Fitting a nanobody to an OmpA-like domain

The surface this nanobody covered in the models took in a beta strand, the helix near the target's N-terminus, and a neighbouring stretch of loop and short helix. The target was an OmpA-like domain-containing protein from Rhodocyclales. All structures were computed, and every effect on binding was inferred from those models rather than measured.

Target: MGRIQLDQLANRIRELNLNVVLAVGHTDRLGSNAYNQRLSERRVAAVKSYLVSQGVEAGRIYTEGRGESQPLTGTACDAIVNRAELIACLQPDRRVEVIALR

Starting nanobody: QVQLVETGGGSVQAGDSLTLSCAASERLSSIYSMGWYRQVPGKEREPVAALIISDGSTNYADSVEGRFTISRDNAKNTMYLRMSSLKPEDTAVYYCAARFEITPEIYEIYWGQGTQVTVSS

The two are predicted to dock like this:
């Protein structure tokens, strides 16, 4: 399922001759800064690797890991004390964001 | 390709209110989340407020909580940021962003052009 949608992104990048693809990885705030930095880097590396396998030139794809430094959830989860509920609330922070430009 | 157009920026005095608008070229129901970011020259763009479209949940940066409110009008494909009790430190270029889910945890993000908000003391 997800591979079909990533295939469509790869096709659009190729067909529209999009020359700059920026993929930025993010984590939630749980865990150390160093751990989260590496995790975010691994996430974007996986996305880049898949896009390359679908024919996007590696030189068009720029990747960056940002660890937990740019949360999408802001303060929405700050009052949650139950660990499982907190992990679920922070899910939007665990993400890769892709920008494709001409 | 999704287009986002911000309007509503301007110069105001500390304590004033201002409402920003972000008109999307797509129906909001096709968007995973929308949000507002701001950037001061020489600093990285920072999140201000976000709205997850499917469930309506909102979140805010600590520095604006209680003063800013994010909202939407689905009929107009528009998101808003109502900013009250503005402070000089709220001075920035404000950008709206929309995230479209490609697959779980991977999103394509689109940005508006930005609108300047200047708050004088």
């Amino acid at each position: 399922m997800g591979r079909i949608q990533l295939d469509q992104l790869a096709n659009r990048i190729r067909e529209l001759n999009l020359n700059v693809v920026l993929a930025v990885g993010h984590t939630d705030r749980l865990g150390s800064n160093a751990y989260n930095q590496r995790l975010s880097e691994r996430r974007v590396a996986a996305v880049k690797s898949y896009l390359v396998s679908q024919g996007v030139e590696a030189g068009r794809i720029y990747t960056e890991g940002r660890g937990e430094s740019q949360p999408l959830t802001g303060t929405a989860c700050d009052a949650i004390v139950n660990r499982a509920e907190l992990i679920a609330c922070l899910q939007p922070d665990r993400r890769v964001e892709v920008i494709a430009l001409r | 390709q999704v287009q986002l157009v911000e309007t509503g920026g301007g110069s105001v005095q500390a304590g004033d209110s201002l409402t920003l608008s972000c008109a999307a070229s797509e129906r909001l129901s096709s968007i995973y989340s929308m949000g507002w970011y701001r950037q001061v020259p020489g600093k990285e763009r920072e999140p201000v407020a976000a709205l997850i479209i499917s469930d309506g949940s909102t979140n805010y940066a600590d520095s604006v909580e209680g003063r800013f409110t994010i909202s939407r009008d689905n009929a107009k494909n528009t998101m808003y940021l109502r900013m009250s009790s503005l402070k000089p430190e709220d001075t920035a270029v404000y950008y709206c962003a929309a995230r479209f889910e490609i697959t779980p945890e991977i999103y394509e993000i689109y940005w508006g052009q930005g609108t300047q908000v200047t708050v004088s003391s």

Residues are numbered sequentially along each chain, without an antibody numbering scheme. Each candidate made replacements in the parent sequence, meaning the best nanobody so far, and was compared with it.

Candidate 1. Honestly, the I102G+I109A mutant looked like a big step backward in the predictions, with no reliable pose. In the binder's CDR3, I102 had rested against target Q5 and L6, while I109 lay against target E97 and made a backbone hydrogen bond with V98. Both replacements removed hydrophobic bulk, so the blame could not be divided.

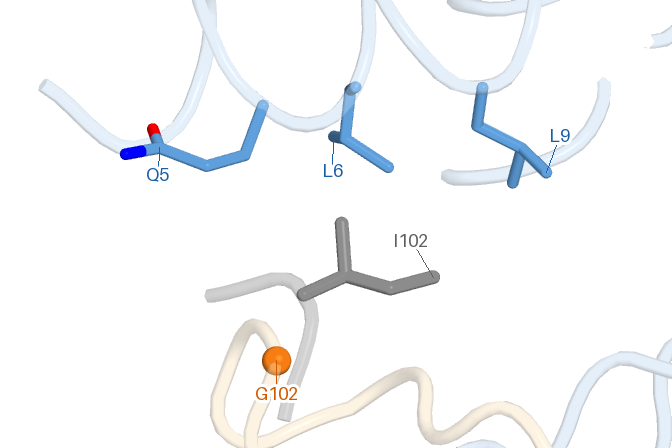
I102G overlaid on the earlier pose near target Q5, L6 and L9, with the old side chain gray, the new one orange and target residues blue. In every panel, a dashed line is a polar contact in that particular model; the text goes by what most predictions agree on, which may be fewer bonds.

Candidate 2. In the E105G variant, the predicted bond with the target was far weaker than in the parent sequence. The binder's E105 had paired backbone to backbone with target V96. Glycine can make that bond too, but its flexibility may have unsettled CDR3, and no convincing complex emerged.

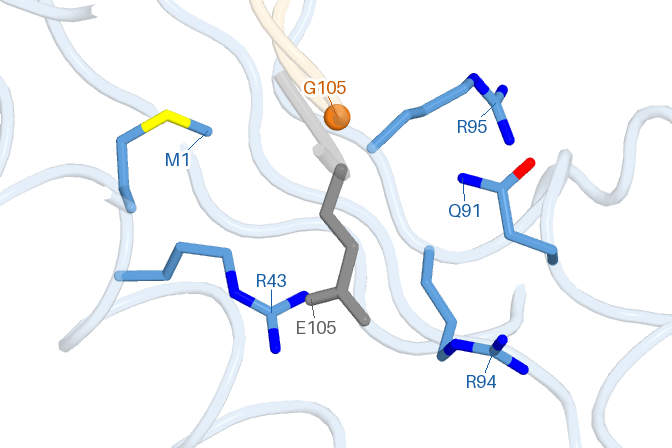
E105G with target M1, R43, Q91, R94 and R95.

Candidate 3. Given T58D+T103I, the binder was expected to bind much worse. Its T58, in CDR2, had only grazed target A76, and its T103, in CDR3, had sat against target G2. Without a dependable pose, the added charge and the bulkier side chain could not be told apart as causes.

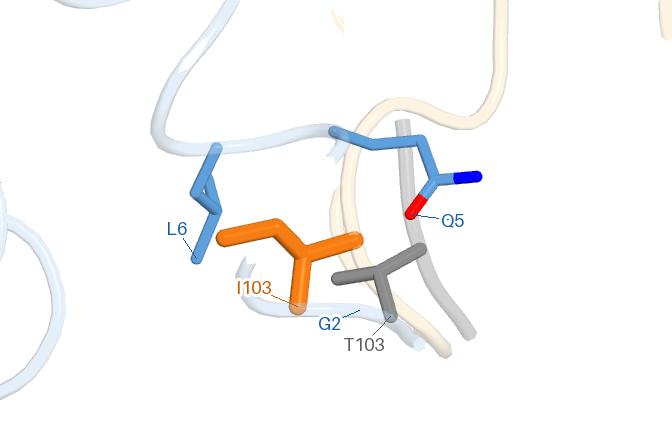
T103I overlaid on the earlier pose near target G2, Q5 and L6.

Candidate 4. Y32T was likely detrimental to binding, relative to the parent sequence. The binder's Y32, in CDR1, had merely brushed target Q91 and P92, yet the threonine version could not be placed with confidence. The ring may have mattered more than its light contact suggested.

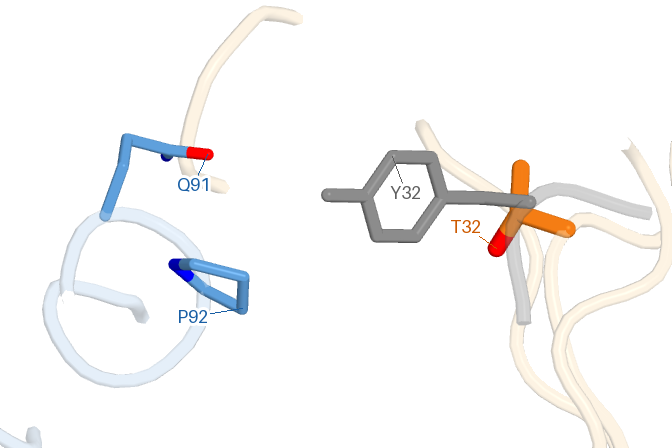
Y32T beside target Q91 and P92.

Candidate 5. The sequence containing Y107D was predicted to bind far more loosely, and had no trustworthy pose. The binder's Y107 had leaned on target R95 while its backbone bonded to V96 and V98. Despite the arginine nearby, a short, charged side chain probably made a poor cover for this strand pairing.

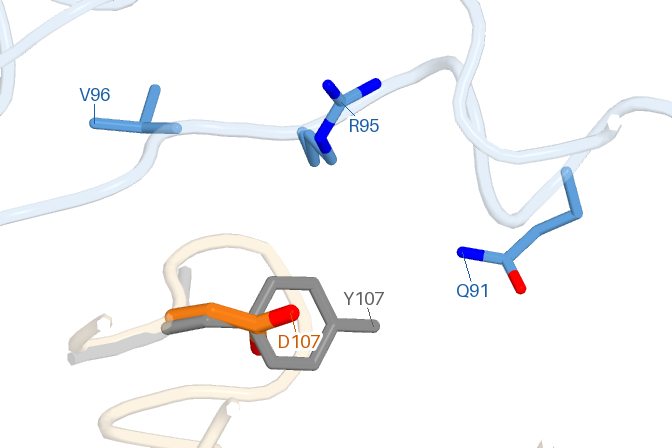
Y107D overlaid on the earlier pose near target Q91, R95 and V96.

Candidate 6. With I109Y, binding would probably be badly compromised. The binder's isoleucine had fitted against target E97, bonding to V98 through its backbone, whereas tyrosine yielded no settled complex. A large ring may have been too much for the space.

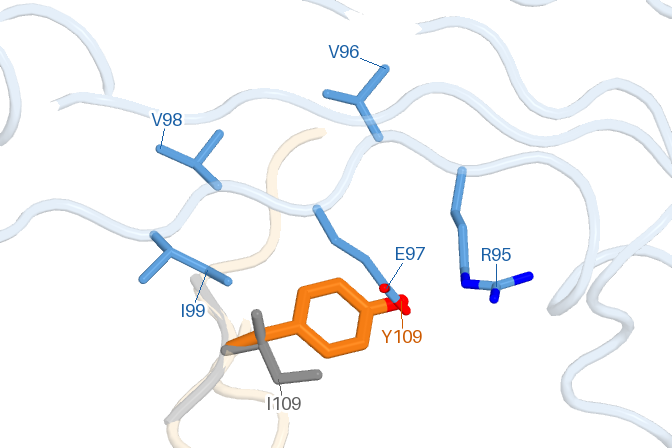
I109Y overlaid on the earlier pose along target R95 to I99.

Candidate 7. The Y32F+I109V mutant looked like an improvement in the models and became the parent sequence. The binder's F32, lacking tyrosine's hydroxyl, now packed against target P92, a favorable meeting of aromatic ring and proline. Its V109, strand-friendly like isoleucine, kept the contact with target E97 and the backbone bond to V98. Neither replacement was tried alone, so the credit belonged to the pair.

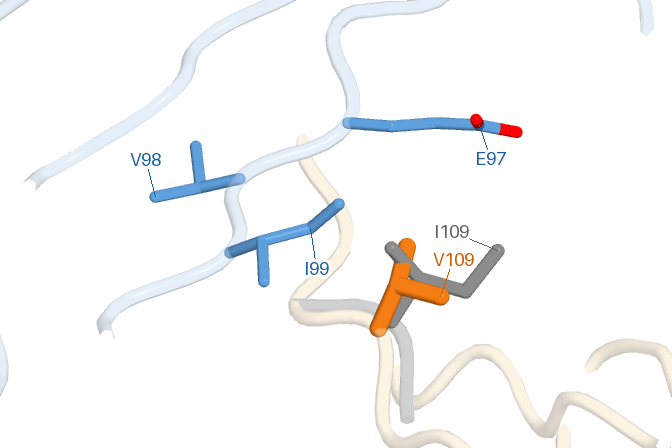
I109V beside target E97, V98 and I99.

Candidate 8. In the Y107R variant, the modelled bond was weaker than in the parent sequence. The arginine preserved tyrosine's strand pairing and added a hydrogen bond to the backbone of target P92, while binder P104 gained one to target Q91. But it also set a positive charge against target R95, and that repulsion plausibly outweighed the gains.

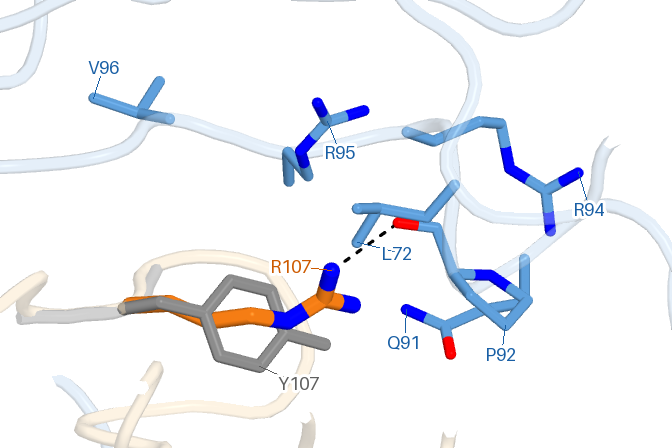
Y107R among target L72, Q91, P92, R94, R95 and V96.

Candidate 9. Given V109P, the binder would likely bind much worse. Its valine had hydrogen-bonded backbone to backbone with target V98. Proline has no amide hydrogen and fits strands poorly, which could explain why no credible pose remained.

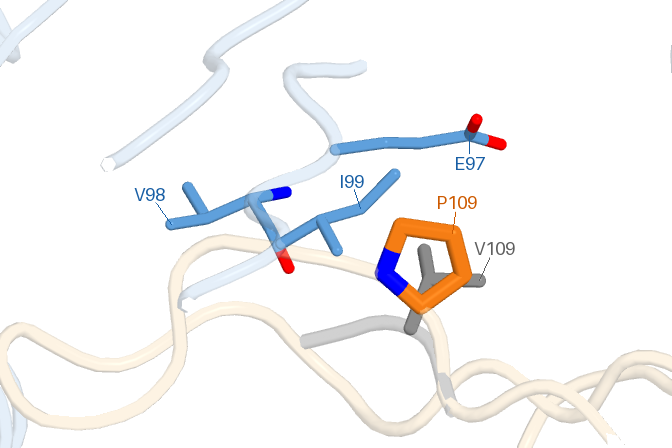
V109P overlaid on the earlier pose near target E97, V98 and I99.

Candidate 10. Y107L was predicted to benefit binding, and it was carried forward. Like tyrosine, the binder's leucine lay against target R95 and paired with V96 and V98. Binder R99 lost some packing against target E97. Binder P104 gained a bond to target Q91, but it had done so with arginine too, so the likelier advantage was a compact, uncharged side chain.

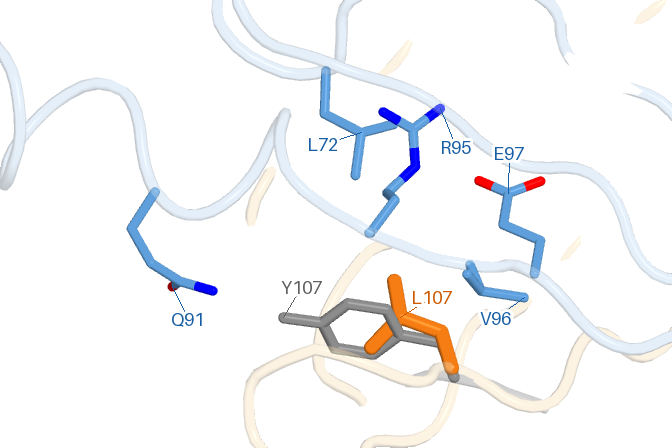
Y107L among target L72, Q91, R95, V96 and E97.

Candidate 11. The sequence containing T103N bound with about the same computed tightness, so the parent sequence stayed. The binder's threonine had touched target G2, and asparagine touched Q5 instead. Either small polar residue seemed acceptable beside this helix.

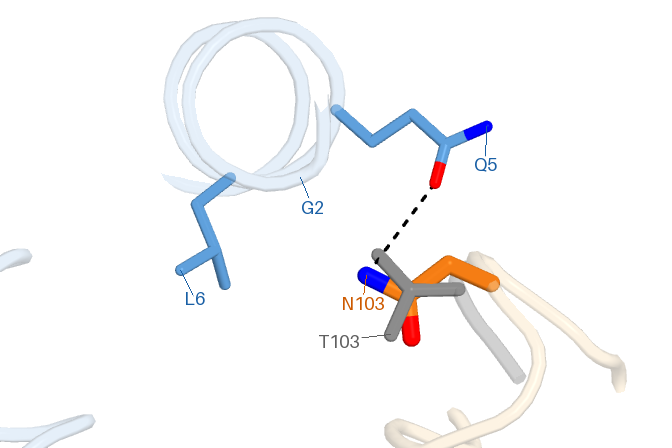
T103N near target G2, Q5 and L6.

Candidate 12. With N59S+E105Y, binding would probably be compromised. The binder's N59, in CDR2, had hydrogen-bonded to the backbone of target P71 and nestled against T73 and G74, but the shorter serine only skimmed that loop. Binder Y105 kept the backbone bond to target V96. The lost grip on the loop was the more visible cause, though neither replacement was isolated.

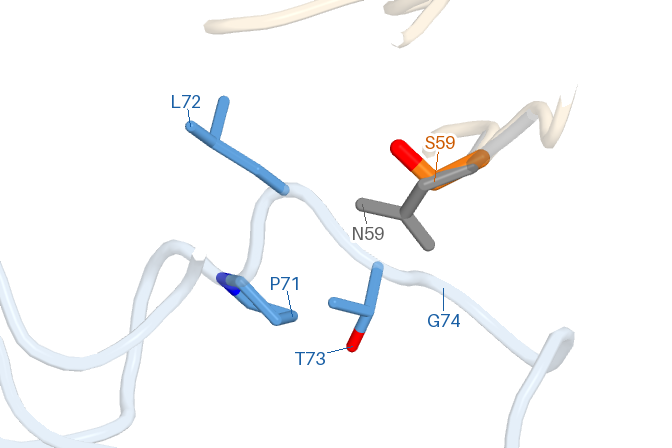
N59S beside target P71, L72, T73 and G74.

Candidate 13. Honestly, the F32V mutant looked like a major step backward in the models. The binder's phenylalanine had reached target P92, while valine held no consistent contact. In the framework, binder E44 also lost its salt bridge to target R66, and binder P47 its contact with target Q70. As with threonine, a short branched side chain apparently could not stand in for the ring.

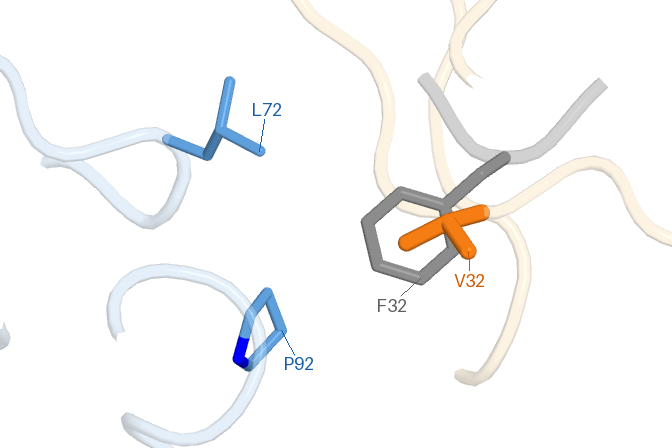
F32V near target L72 and P92.

Candidate 14. In the E108L variant, the predicted bond was stronger, making it the new parent sequence. The binder's glutamate had formed a salt bridge with target R12, whereas leucine tucked against target R12, L16 and V98. Nearby, binder I102 shifted from target Q5 toward Q8 and R12, and binder I106 exchanged target L6 and V47 for M1. Covering the greasy patch between helix and strand seemed worth more than the charge pair.

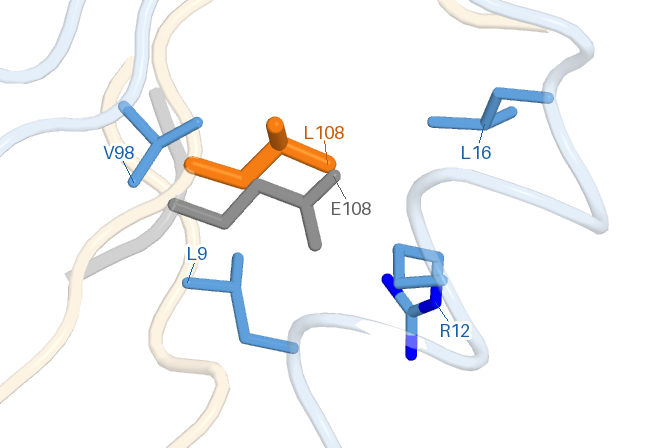
E108L among target L9, R12, L16 and V98.

Candidate 15. Given I52M, the binder was expected to bind far worse. At this CDR2 position, methionine touched target L72 and P92 just as isoleucine had. Binder P47 lost target Q70, and binder N59 moved its hydrogen bond from target P71 to L72, but these modest shifts did not explain so large a drop.

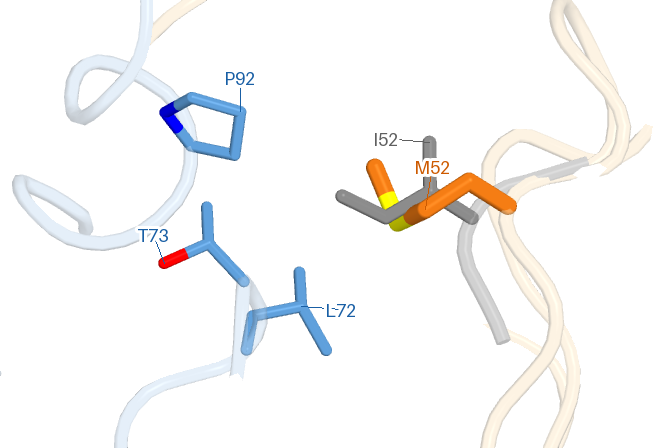
I52M near target L72, T73 and P92.

Candidate 16. R99D was likely very detrimental to binding, and left no reliable pose. The binder's R99, in CDR3, had lain against target L72 and formed a salt bridge with E97, despite the like charge of target R95 nearby. Aspartate presumably turned that attraction into repulsion and gave up the long side chain's packing.

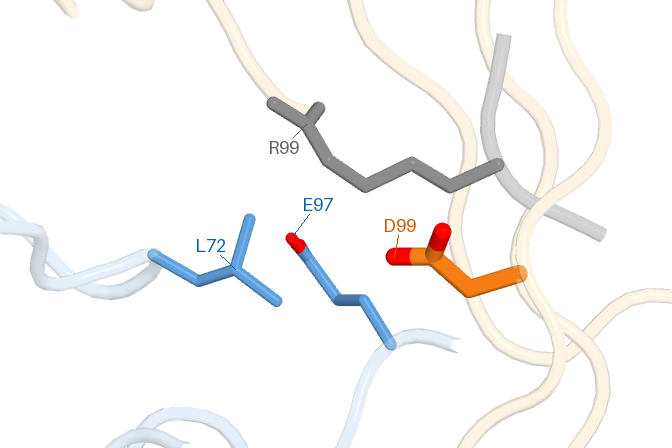
R99D near target L72 and E97.

Candidate 17. The sequence containing I52T+Y110F was predicted to bind more loosely. In the binder's CDR3, Y110 had hardly reached target L16, while F110 packed against target L18 and A100. However, binder T52 lost isoleucine's hold on target L72 and P92, and binder F32, P47 and N59 lost contacts too. Those losses may have outweighed the gain, but the replacements were not tested separately.

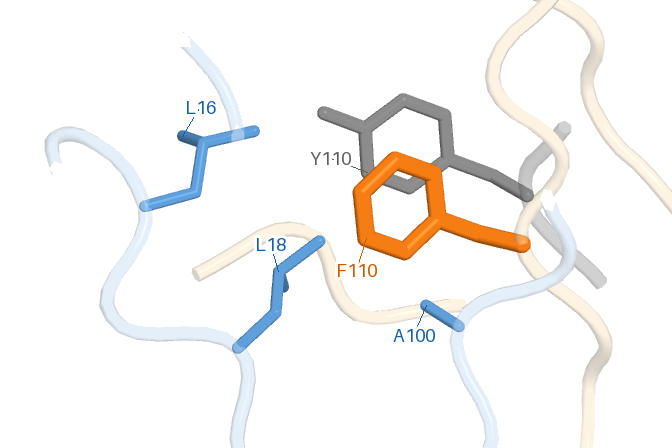
Y110F near target L16, L18 and A100.

Candidate 18. With Y110W, binding would probably be about unchanged, and the parent sequence was kept. The binder's tryptophan, like its tyrosine, only brushed target L16, so the larger ring apparently found little to cover. A new hydrogen bond from binder T103 to target Q5 brought no evident benefit.

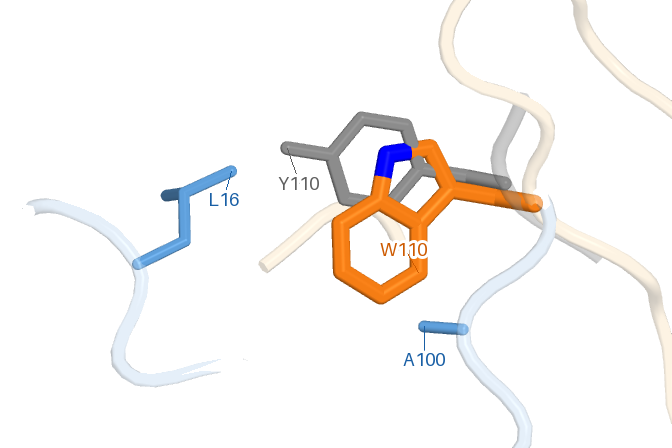
Y110W near target L16 and A100.

The best design overall was candidate 14, carrying Y32F+Y107L+E108L+I109V. Its interface was modelled with confidence, and it was predicted to bind far better than the starting nanobody.

Final nanobody: QVQLVETGGGSVQAGDSLTLSCAASERLSSIFSMGWYRQVPGKEREPVAALIISDGSTNYADSVEGRFTISRDNAKNTMYLRMSSLKPEDTAVYYCAARFEITPEILLVYWGQGTQVTVSS

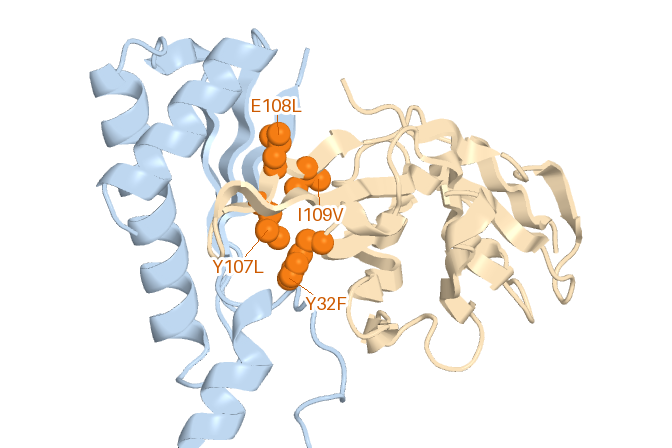
The final complex, with the target pale blue, the binder pale orange and side chains that differ from the start shown as orange spheres.

For this target, the predictions favored a CDR3 that paired with the strand at target V96 and V98 through binder positions 105, 107 and 109. Leucine suited 107, and a compact branched residue suited 109. Leucine at binder 108 covered target R12, L16 and V98, while binder I102 and I106 lay against the N-terminal helix and chain end. Around that core, the models favored an aromatic ring at binder 32 against target P92, isoleucine at 52 against target L72 and P92, asparagine at 59 on the target's loop, and arginine at 99 facing target E97. Binder E44 added a salt bridge to target R66, and positions 103 and 110 tolerated some similar side chains.

The predictions argued against glycine at binder 105, either charge at 107, proline or tyrosine at 109, short side chains at 32, methionine at 52 and an acid at 99. Above all, they favored intact backbone pairing surrounded by well-fitted hydrophobic side chains.